# Design review: a nanobody against a Chaetomiaceae protein

A tryptophan on one of the target's helices lies where the starting nanobody's framework, CDR2 and CDR3 all meet the site. The target is Fffdb596-a682-419e-947d-cf7e28dbb15f from Chaetomiaceae, and the sequence shown may be one domain of it.

Target: MSRRNVLDFADQFVPFVPVAVQAHHLVNHLLQSGCDWGRLYGEALRGWFLANHGSDEERWFDAIISELKWRG

Starting nanobody: DVQLVESGGGVVQPGGSLRLSCVASGYTHRPYGIGWYRQAPGKEREKVAHIDDGGYILYADSAKGRFTISRDESKNTVYLQMNSLRPEDTAAYYCRAGDHGQSTYYWGQGTLVTVSS

Computed backbone of the complex, before any changes:
Amino acid sequence: MSRRNVLDFADQFVPFVPVAVQAHHLVNHLLQSGCDWGRLYGEALRGWFLANHGSDEERWFDAIISELKWRG
Amino acid sequence: DVQLVESGGGVVQPGGSLRLSCVASGYTHRPYGIGWYRQAPGKEREKVAHIDDGGYILYADSAKGRFTISRDESKNTVYLQMNSLRPEDTAAYYCRAGDHGQSTYYWGQGTLVTVSS
């Protein structure tokens, strides 16, 4: 399996689970695993910005950013 | 709630400059980011530039090196300085305020930019 971006929408999104619940669990897991908060935030903000406005990918990164800000 | 008013649009020749302003008023419980979007006729609205509440700044590839977003906190105003304008920059420009993951977003009414010789 190729090395993946831990926030990559195509690798992480699971259908039929609310995006906010997925984001909560992923962010929890990554922070508990020692991932740097600032690096995750930067990656998520860039992903959000590059996603097409109104897309599912935008909503995914939006949820990740929201989770990180609650913890930050 | 936040109210946003854009200004600074107009008609300019290619290579010209305009500075857009987005004046925000109102109250939120949390700091918010402000971004500039644009929509040309027949196209979807797209992100141009963003400044988040922590000061992180992002630009679309089409804007890098030509546009500069900035914030004057004393005036609750976010600017978009647009230099080296091209005909393909012609669009209605909107500012948006909101926090990520929130269902409440605030849009301005837009200001029209036309780049034509």

Numbering is sequential along each chain and follows no antibody scheme. The tryptophan is target W48, which forms a hydrophobic surface with L45 and F49, while target D62 and K69 offer charged partners nearby. Every structure here is computed, and every gain, loss or tie is an estimate rather than a measurement. Each mutant is compared with the working design, the best one so far, and only improvements are carried forward.

## 1. Positions 59 and 105

The mutations are Y to W at position 59, which grazes target F49, and Y to M at position 105, which hydrogen-bonds to target D62. Our model suggests that the pair hinders recognition of the target. W59 stays marginal, M105 finds no stable partner, and binder D99 loses its salt bridge to target K69. Removing the tyrosine at 105 is the likelier cause.

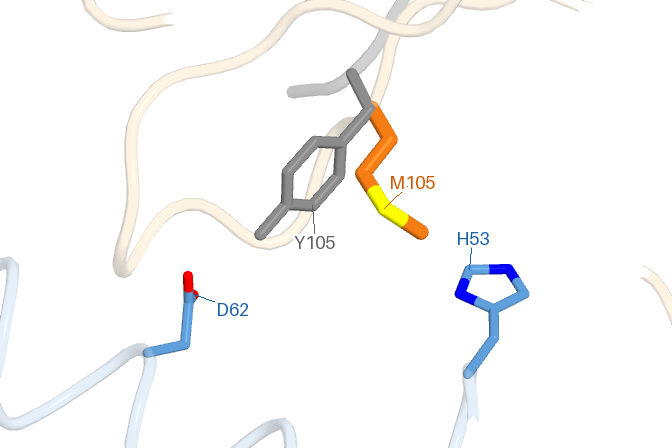
Y to M at position 105 is shown with target H53 and D62, the old side chain in gray, the new in orange and target residues in blue. The close-ups each come from a single predicted structure, whose polar contacts are dashed; the text follows the consensus of the predictions, so the two can differ.

## 2. Positions 53 and 102

D to Q at position 53 replaces a salt-bridge partner of target K69, and Q to Y at position 102 replaces a residue that brushes target D62. Under these mutations, predicted affinity holds steady. Q53 hydrogen-bonds to K69, perhaps making up for the lost charge, and Y102 makes no lasting contact.

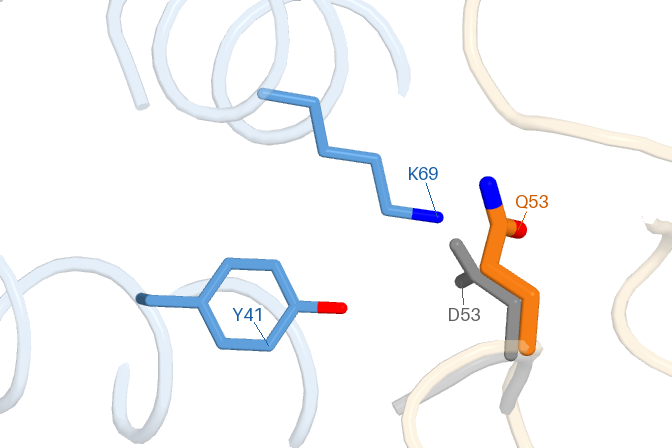
D to Q at position 53 is shown with target Y41 and K69.

## 3. Positions 100 and 102

This mutant carries H to F at position 100 and Q to L at the peripheral position 102. Binder H100 lies against target W48, D62 and I65 and hydrogen-bonds to D62 and S66. Computed affinity matches the working design. F100 adds packing with target L45 and S66 but gives up both hydrogen bonds, possibly an even trade. L102 has no steady partner.

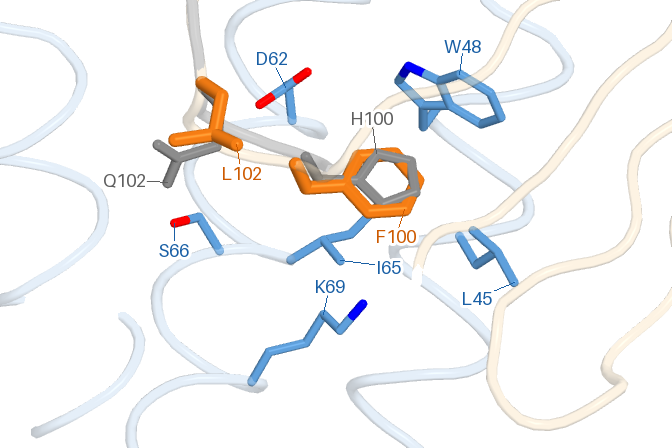
H to F at position 100 and Q to L at position 102 appear with target L45, W48, D62, I65, S66 and K69.

## 4. Positions 52 and 100

Here D to Y at position 52 and H to N at position 100 are examined. Binder D52 hydrogen-bonds to target Y41, and H100 rests on target W48, D62 and I65. Predicted binding is greatly diminished. The complex cannot be modelled reliably, so no contacts explain the loss. Crowding at 52 and a missing ring at 100 are both plausible.

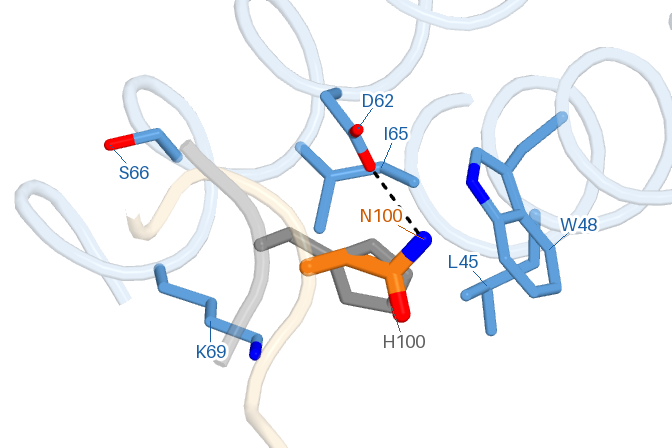
H to N at position 100 is shown with target L45, W48, D62, I65, S66 and K69.

## 5. Positions 53 and 105

D to Y at position 53 and Y to W at position 105 alter the partners of target K69 and D62, respectively. Given both, the binder is expected to bind no differently. Y53 makes no stable contact and both salt bridges to K69 disappear. However, W105 settles against target W48 and binder H100 gains a backbone hydrogen bond to K69, which may compensate.

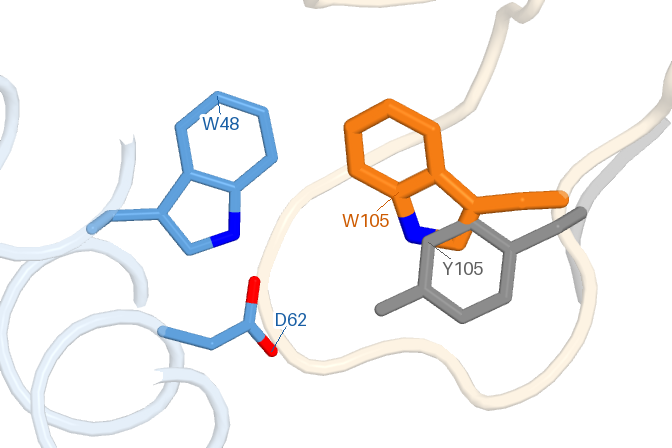
Y to W at position 105 appears with target W48 and D62.

## 6. Positions 52 and 100

D to W at position 52 replaces the partner of target Y41, and H to K at position 100 replaces the ring against target W48, D62 and I65. Our model suggests that this impairs recognition. W52 reaches target L45 and W48, K100 touches only target K69, and binder Y32 and R96 join the interface. Both salt bridges to K69 are lost, so the bulky tryptophan may be forcing a poorer fit.

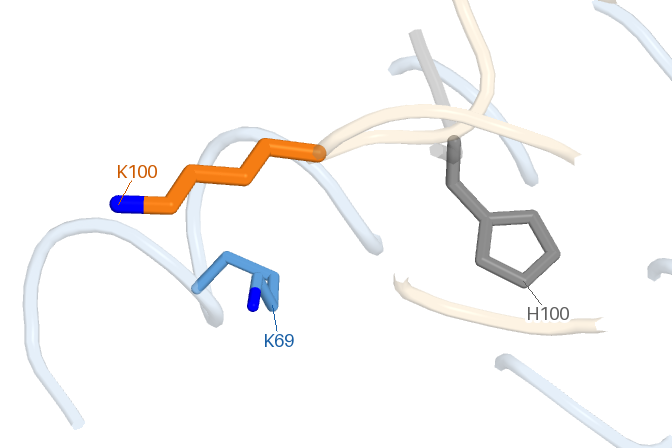
H to K at position 100 is shown with target K69, the old binder laid onto the new pose.

## 7. Positions 58 and 102

L to F at position 58 enlarges a side chain resting on target L45, R46 and F49, and Q to W at position 102 enlarges one skimming target D62. With these mutations, modelled affinity stays level. F58 keeps the same partners, suggesting that leucine already covers this patch. W102 reaches target W70 without evident benefit.

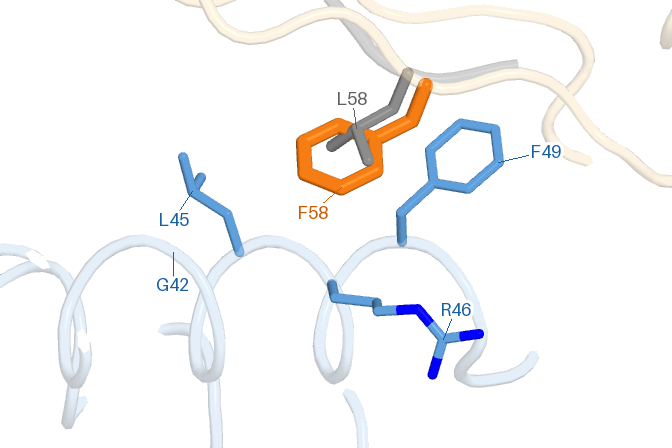
L to F at position 58 appears with target G42, L45, R46 and F49.

## 8. Positions 56 and 98

This mutant carries Y to V at position 56, which touches target L45, and G to I at position 98, which has no steady contact. Predicted affinity increases relative to the working design, and both mutations are kept.

V56 still touches L45, while I98 now lies against target W48. Binder Y32 meets target K69 as D99 loses its salt bridge there. Burying more of the tryptophan under a hydrophobic side chain is a likely reason, though neither mutation is tested alone.

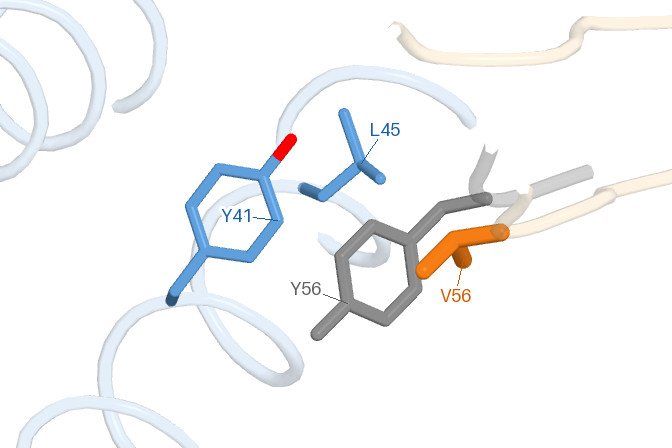
Y to V at position 56 is shown with target Y41 and L45.

## 9. Positions 50 and 52

Here H to L at position 50 and D to M at position 52 are examined. Binder H50 lies on target W48 and F49, and D52 contacts target Y41 and L45. Computed binding is essentially unaffected. L50 adds L45 to its partners, while M52 keeps L45 but loses the hydrogen bond to Y41. The salt bridge to target K69 passes from binder D53 to D99. Extra hydrophobic contact may balance the lost hydrogen bonding.

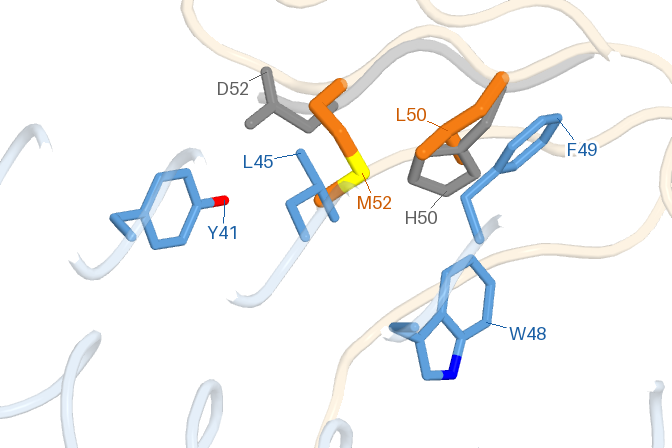
H to L at position 50 and D to M at position 52 appear with target Y41, L45, W48 and F49.

## 10. Positions 52 and 100

D to N at position 52 and H to F at position 100 replace side chains that hydrogen-bond to target Y41 and D62, respectively. Given these, the binder is predicted to bind about as well as before. Both bonds go, but N52 stays on target L45 and F100 spans target L45, W48, D62 and I65. Neither bond appears essential when this packing is present.

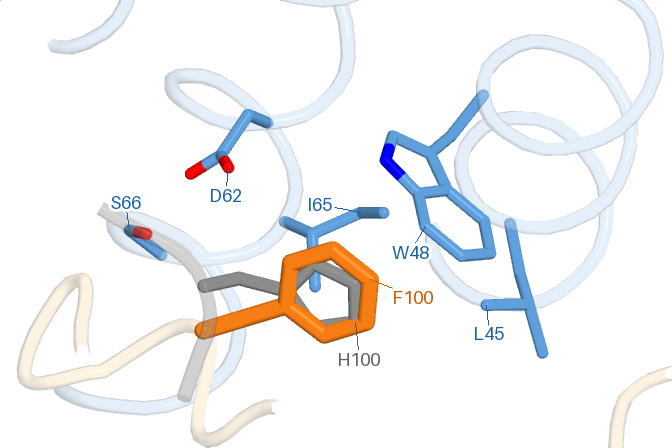
H to F at position 100 is shown with target L45, W48, D62, I65 and S66.

## 11. Positions 52 and 58

D to E at position 52 lengthens the acid beside target Y41 and L45, and L to F at position 58 puts a ring over target L45, R46 and F49. Our model suggests that recognition is unchanged. The packing persists, though E52 misses the bond to Y41. Binder D99 regains its salt bridge to target K69, but binder R30 brings a positive charge near that lysine, and these effects may cancel.

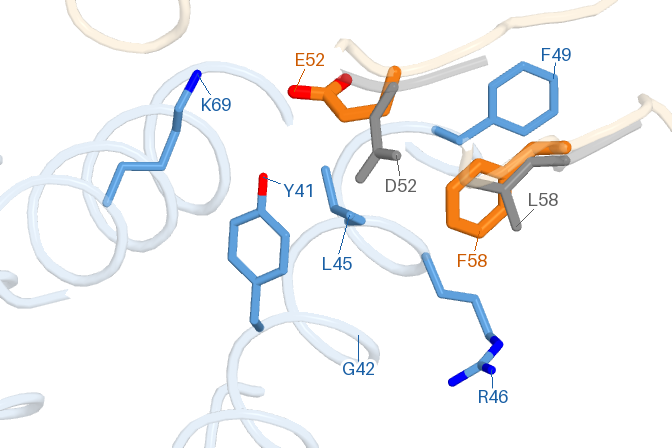
L to F at position 58 and D to E at position 52 appear with target Y41, G42, L45, R46, F49 and K69.

## 12. Positions 50 and 105

H to V at position 50 shrinks a contact with target W48 and F49. Y to L at position 105 replaces a ring that has no stable partner in the current working design. Under these mutations, predicted affinity goes down. V50 keeps both partners, L105 gains none, and binder H100 loses its backbone bond to target S66. Valine may cover the target's rings less fully, or Y105 may help shape CDR3.

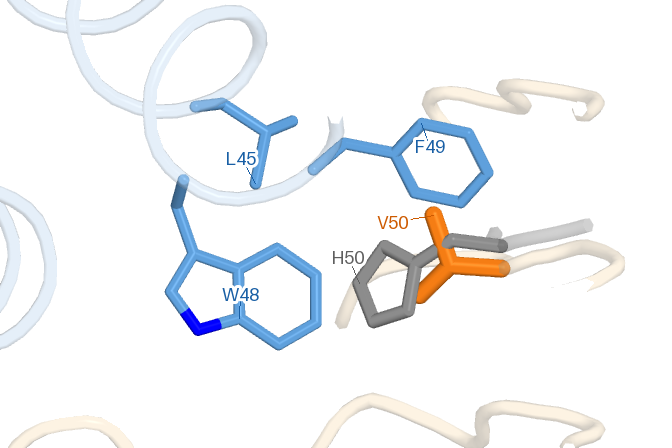
H to V at position 50 is shown with target L45, W48 and F49.

## 13. Positions 54 and 101

This mutant carries G to L at position 54, which has no lasting contact, and G to R at position 101, whose backbone hydrogen-bonds to target D62. Computed affinity rises above that of the working design, and both mutations are carried forward.

L54 covers target W37 and Y41. R101 lies along target K69 and W70 and makes backbone hydrogen bonds to S66 and W70. It forms no salt bridge, so its long side chain may matter more than its charge. The gain probably reflects a wider interface, with each mutation's share unknown.

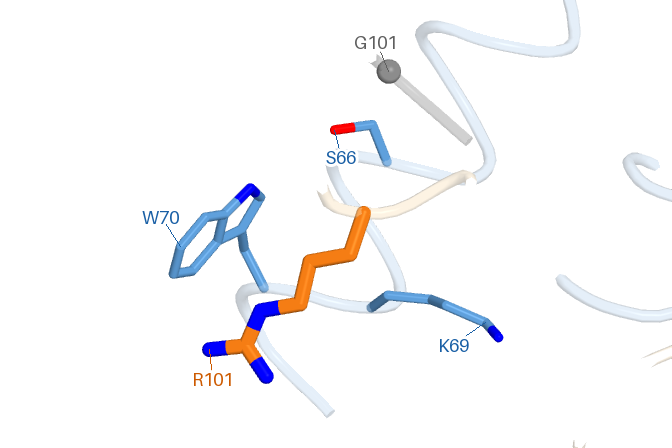
G to R at position 101 appears with target S66, K69 and W70, the old binder laid onto the new pose.

## 14. Positions 56 and 105

Here V to I at position 56, against target L45, is examined with Y to I at position 105, which again hydrogen-bonds to target D62. Modelled binding is diminished. I56 adds contact with target Y41, but I105 loses D62 and binder R101 loses its backbone bond to target S66. The CDR3 losses seem to outweigh the added packing.

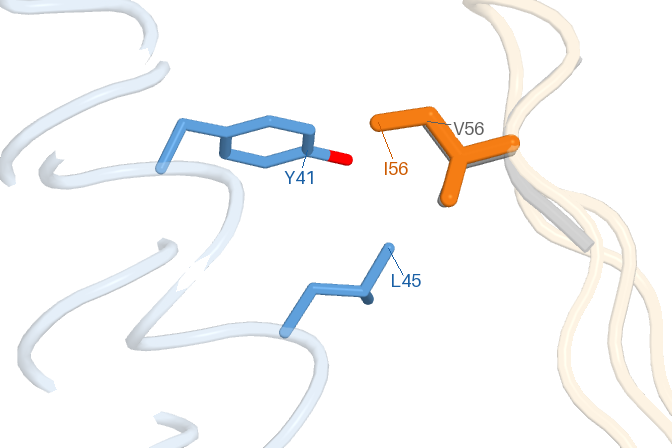
V to I at position 56 is shown with target Y41 and L45.

## 15. Positions 58 and 105

L to F at position 58, over target L45, R46 and F49, accompanies Y to R at position 105, the partner of target D62. Given both, the binder is expected to bind worse. F58 keeps its contacts and R105 forms a salt bridge to D62, but binder R101 loses its bond to target S66. Since F58 is tolerated in mutants 7 and 11, the likely lesson is that a charge pair cannot replace the ring at 105.

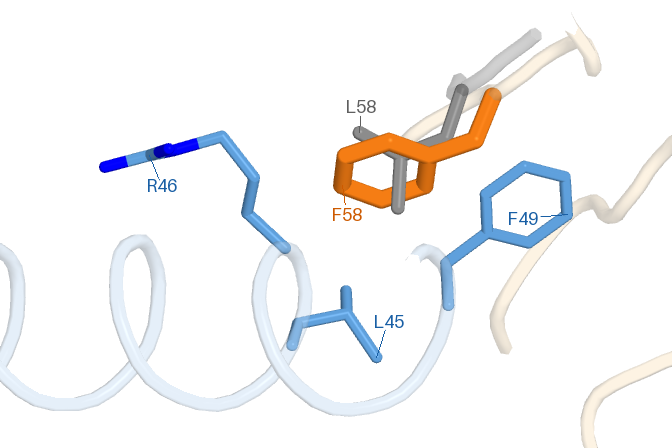
L to F at position 58 appears with target L45, R46 and F49.

## 16. Positions 53 and 59

D to I at position 53 replaces the acid paired with target K69, and Y to F at position 59 trims a residue at the fringe of target F49. Our model suggests that these hinder recognition. I53 touches K69 without pairing its charge, binder R101 loses its packing there, and F59 stays marginal. Mutants 2 and 5 tolerate losing D53, so the disturbance of R101 or the missing hydroxyl at 59 may matter more.

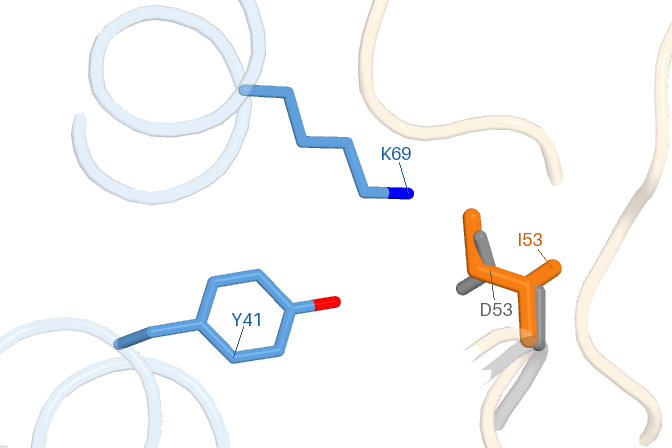
D to I at position 53 is shown with target Y41 and K69.

## 17. Positions 52 and 103

D to I at position 52 alters the contact with target Y41 and L45, and S to G at position 103 replaces a hydrogen-bond partner of target D62. Under these mutations, predicted affinity falls sharply. No reliable structure emerges to show why. A side chain branched near the backbone may fit poorly at 52, and glycine may loosen CDR3.

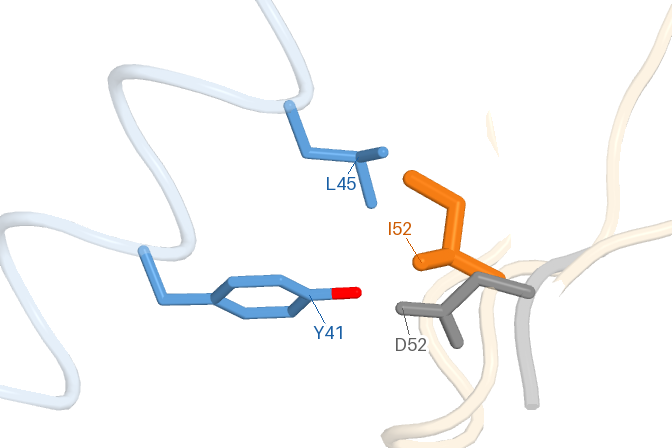
D to I at position 52 appears with target Y41 and L45, the mutant laid onto the earlier design's pose.

## 18. Positions 59 and 105

This mutant carries Y to L at position 59, which skims target F49, and Y to I at position 105, which bonds to target D62. Computed affinity decreases relative to the working design. L59 remains peripheral and I105 has no steady contact. This again points to the ring at 105, although every mutant altering Y59 also fares worse.

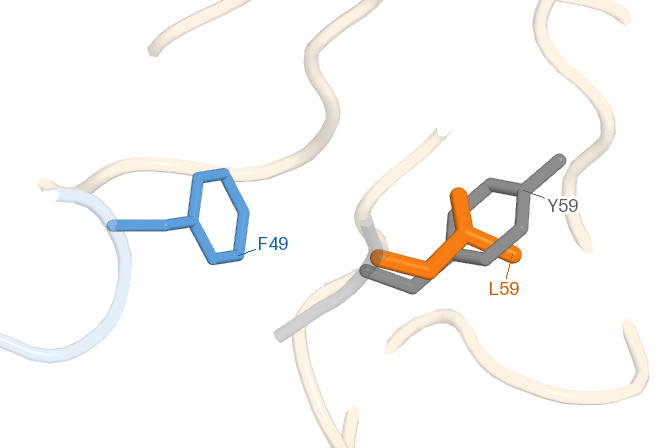
Y to L at position 59 is shown with target F49.

## 19. Positions 100 and 104

Here H to F at position 100 and T to L at position 104 are examined. Binder H100 now rests on target W48 and I65 and hydrogen-bonds to D62, while T104 has no stable contact. Predicted binding is enhanced, and both mutations are kept.

F100 covers target L45, W48, D62 and I65 and makes a backbone hydrogen bond to S66. L104 finds no lasting partner. Because mutants 3 and 10 carry F100 without a gain, the benefit may depend on the neighbouring R101 or on an indirect effect of L104.

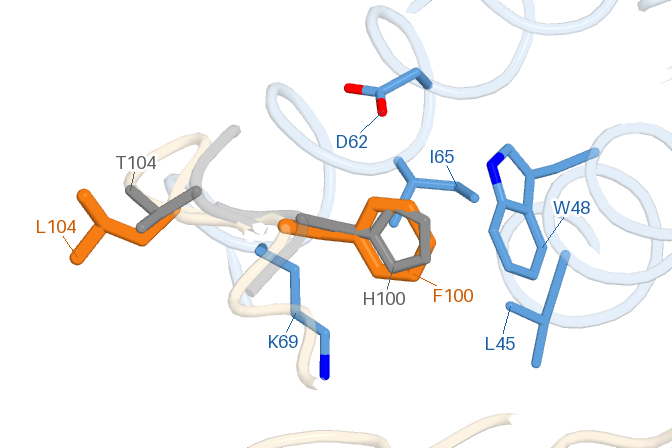
H to F at position 100 and T to L at position 104 appear with target L45, W48, D62, I65 and K69.

## The resulting design

Mutant 19 is the best overall, with a confidently modelled interface and predicted binding far better than the start. Its new residues are L54, V56, I98, F100, R101 and L104.

Final nanobody: DVQLVESGGGVVQPGGSLRLSCVASGYTHRPYGIGWYRQAPGKEREKVAHIDDLGVILYADSAKGRFTISRDESKNTVYLQMNSLRPEDTAAYYCRAIDFRQSLYYWGQGTLVTVSS

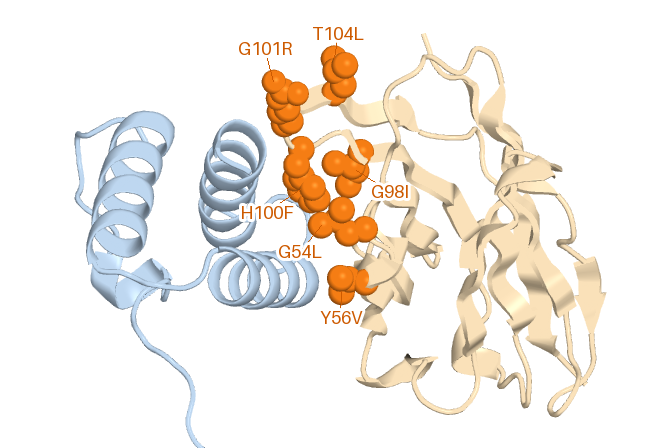
The whole final complex shows the target in pale blue and the binder in pale orange, with side chains that differ from the start as orange spheres.

## What this target wants

The predictions favor broad hydrophobic cover of target L45, W48 and F49, supplied by binder H50, V56, L58, I98 and F100. They also favor reaching outward, with leucine at 54 on target W37 and Y41 and arginine at 101 along target K69 and W70. The framework contributes too, though it is never varied: binder K47 bonds to the target backbone and E58, and binder Y37 and W107 lie against target H53.

Among the polar contacts, the favored design keeps binder D52 on target Y41, D53 on target K69 and Y105 on target D62. Position 52 tolerates M, N and E, whereas mutants with Y, W or I there fare worse. Position 105 appears to need an aromatic ring, since only the tryptophan mutant holds level. Larger side chains at 58 and 102 bring no predicted gain.

Because all mutations come in pairs, these preferences remain inferences. On that footing, the predictions favor keeping Y59 and S103, preserving the rings at 100 and 105, and avoiding aromatic or beta-branched side chains at 52.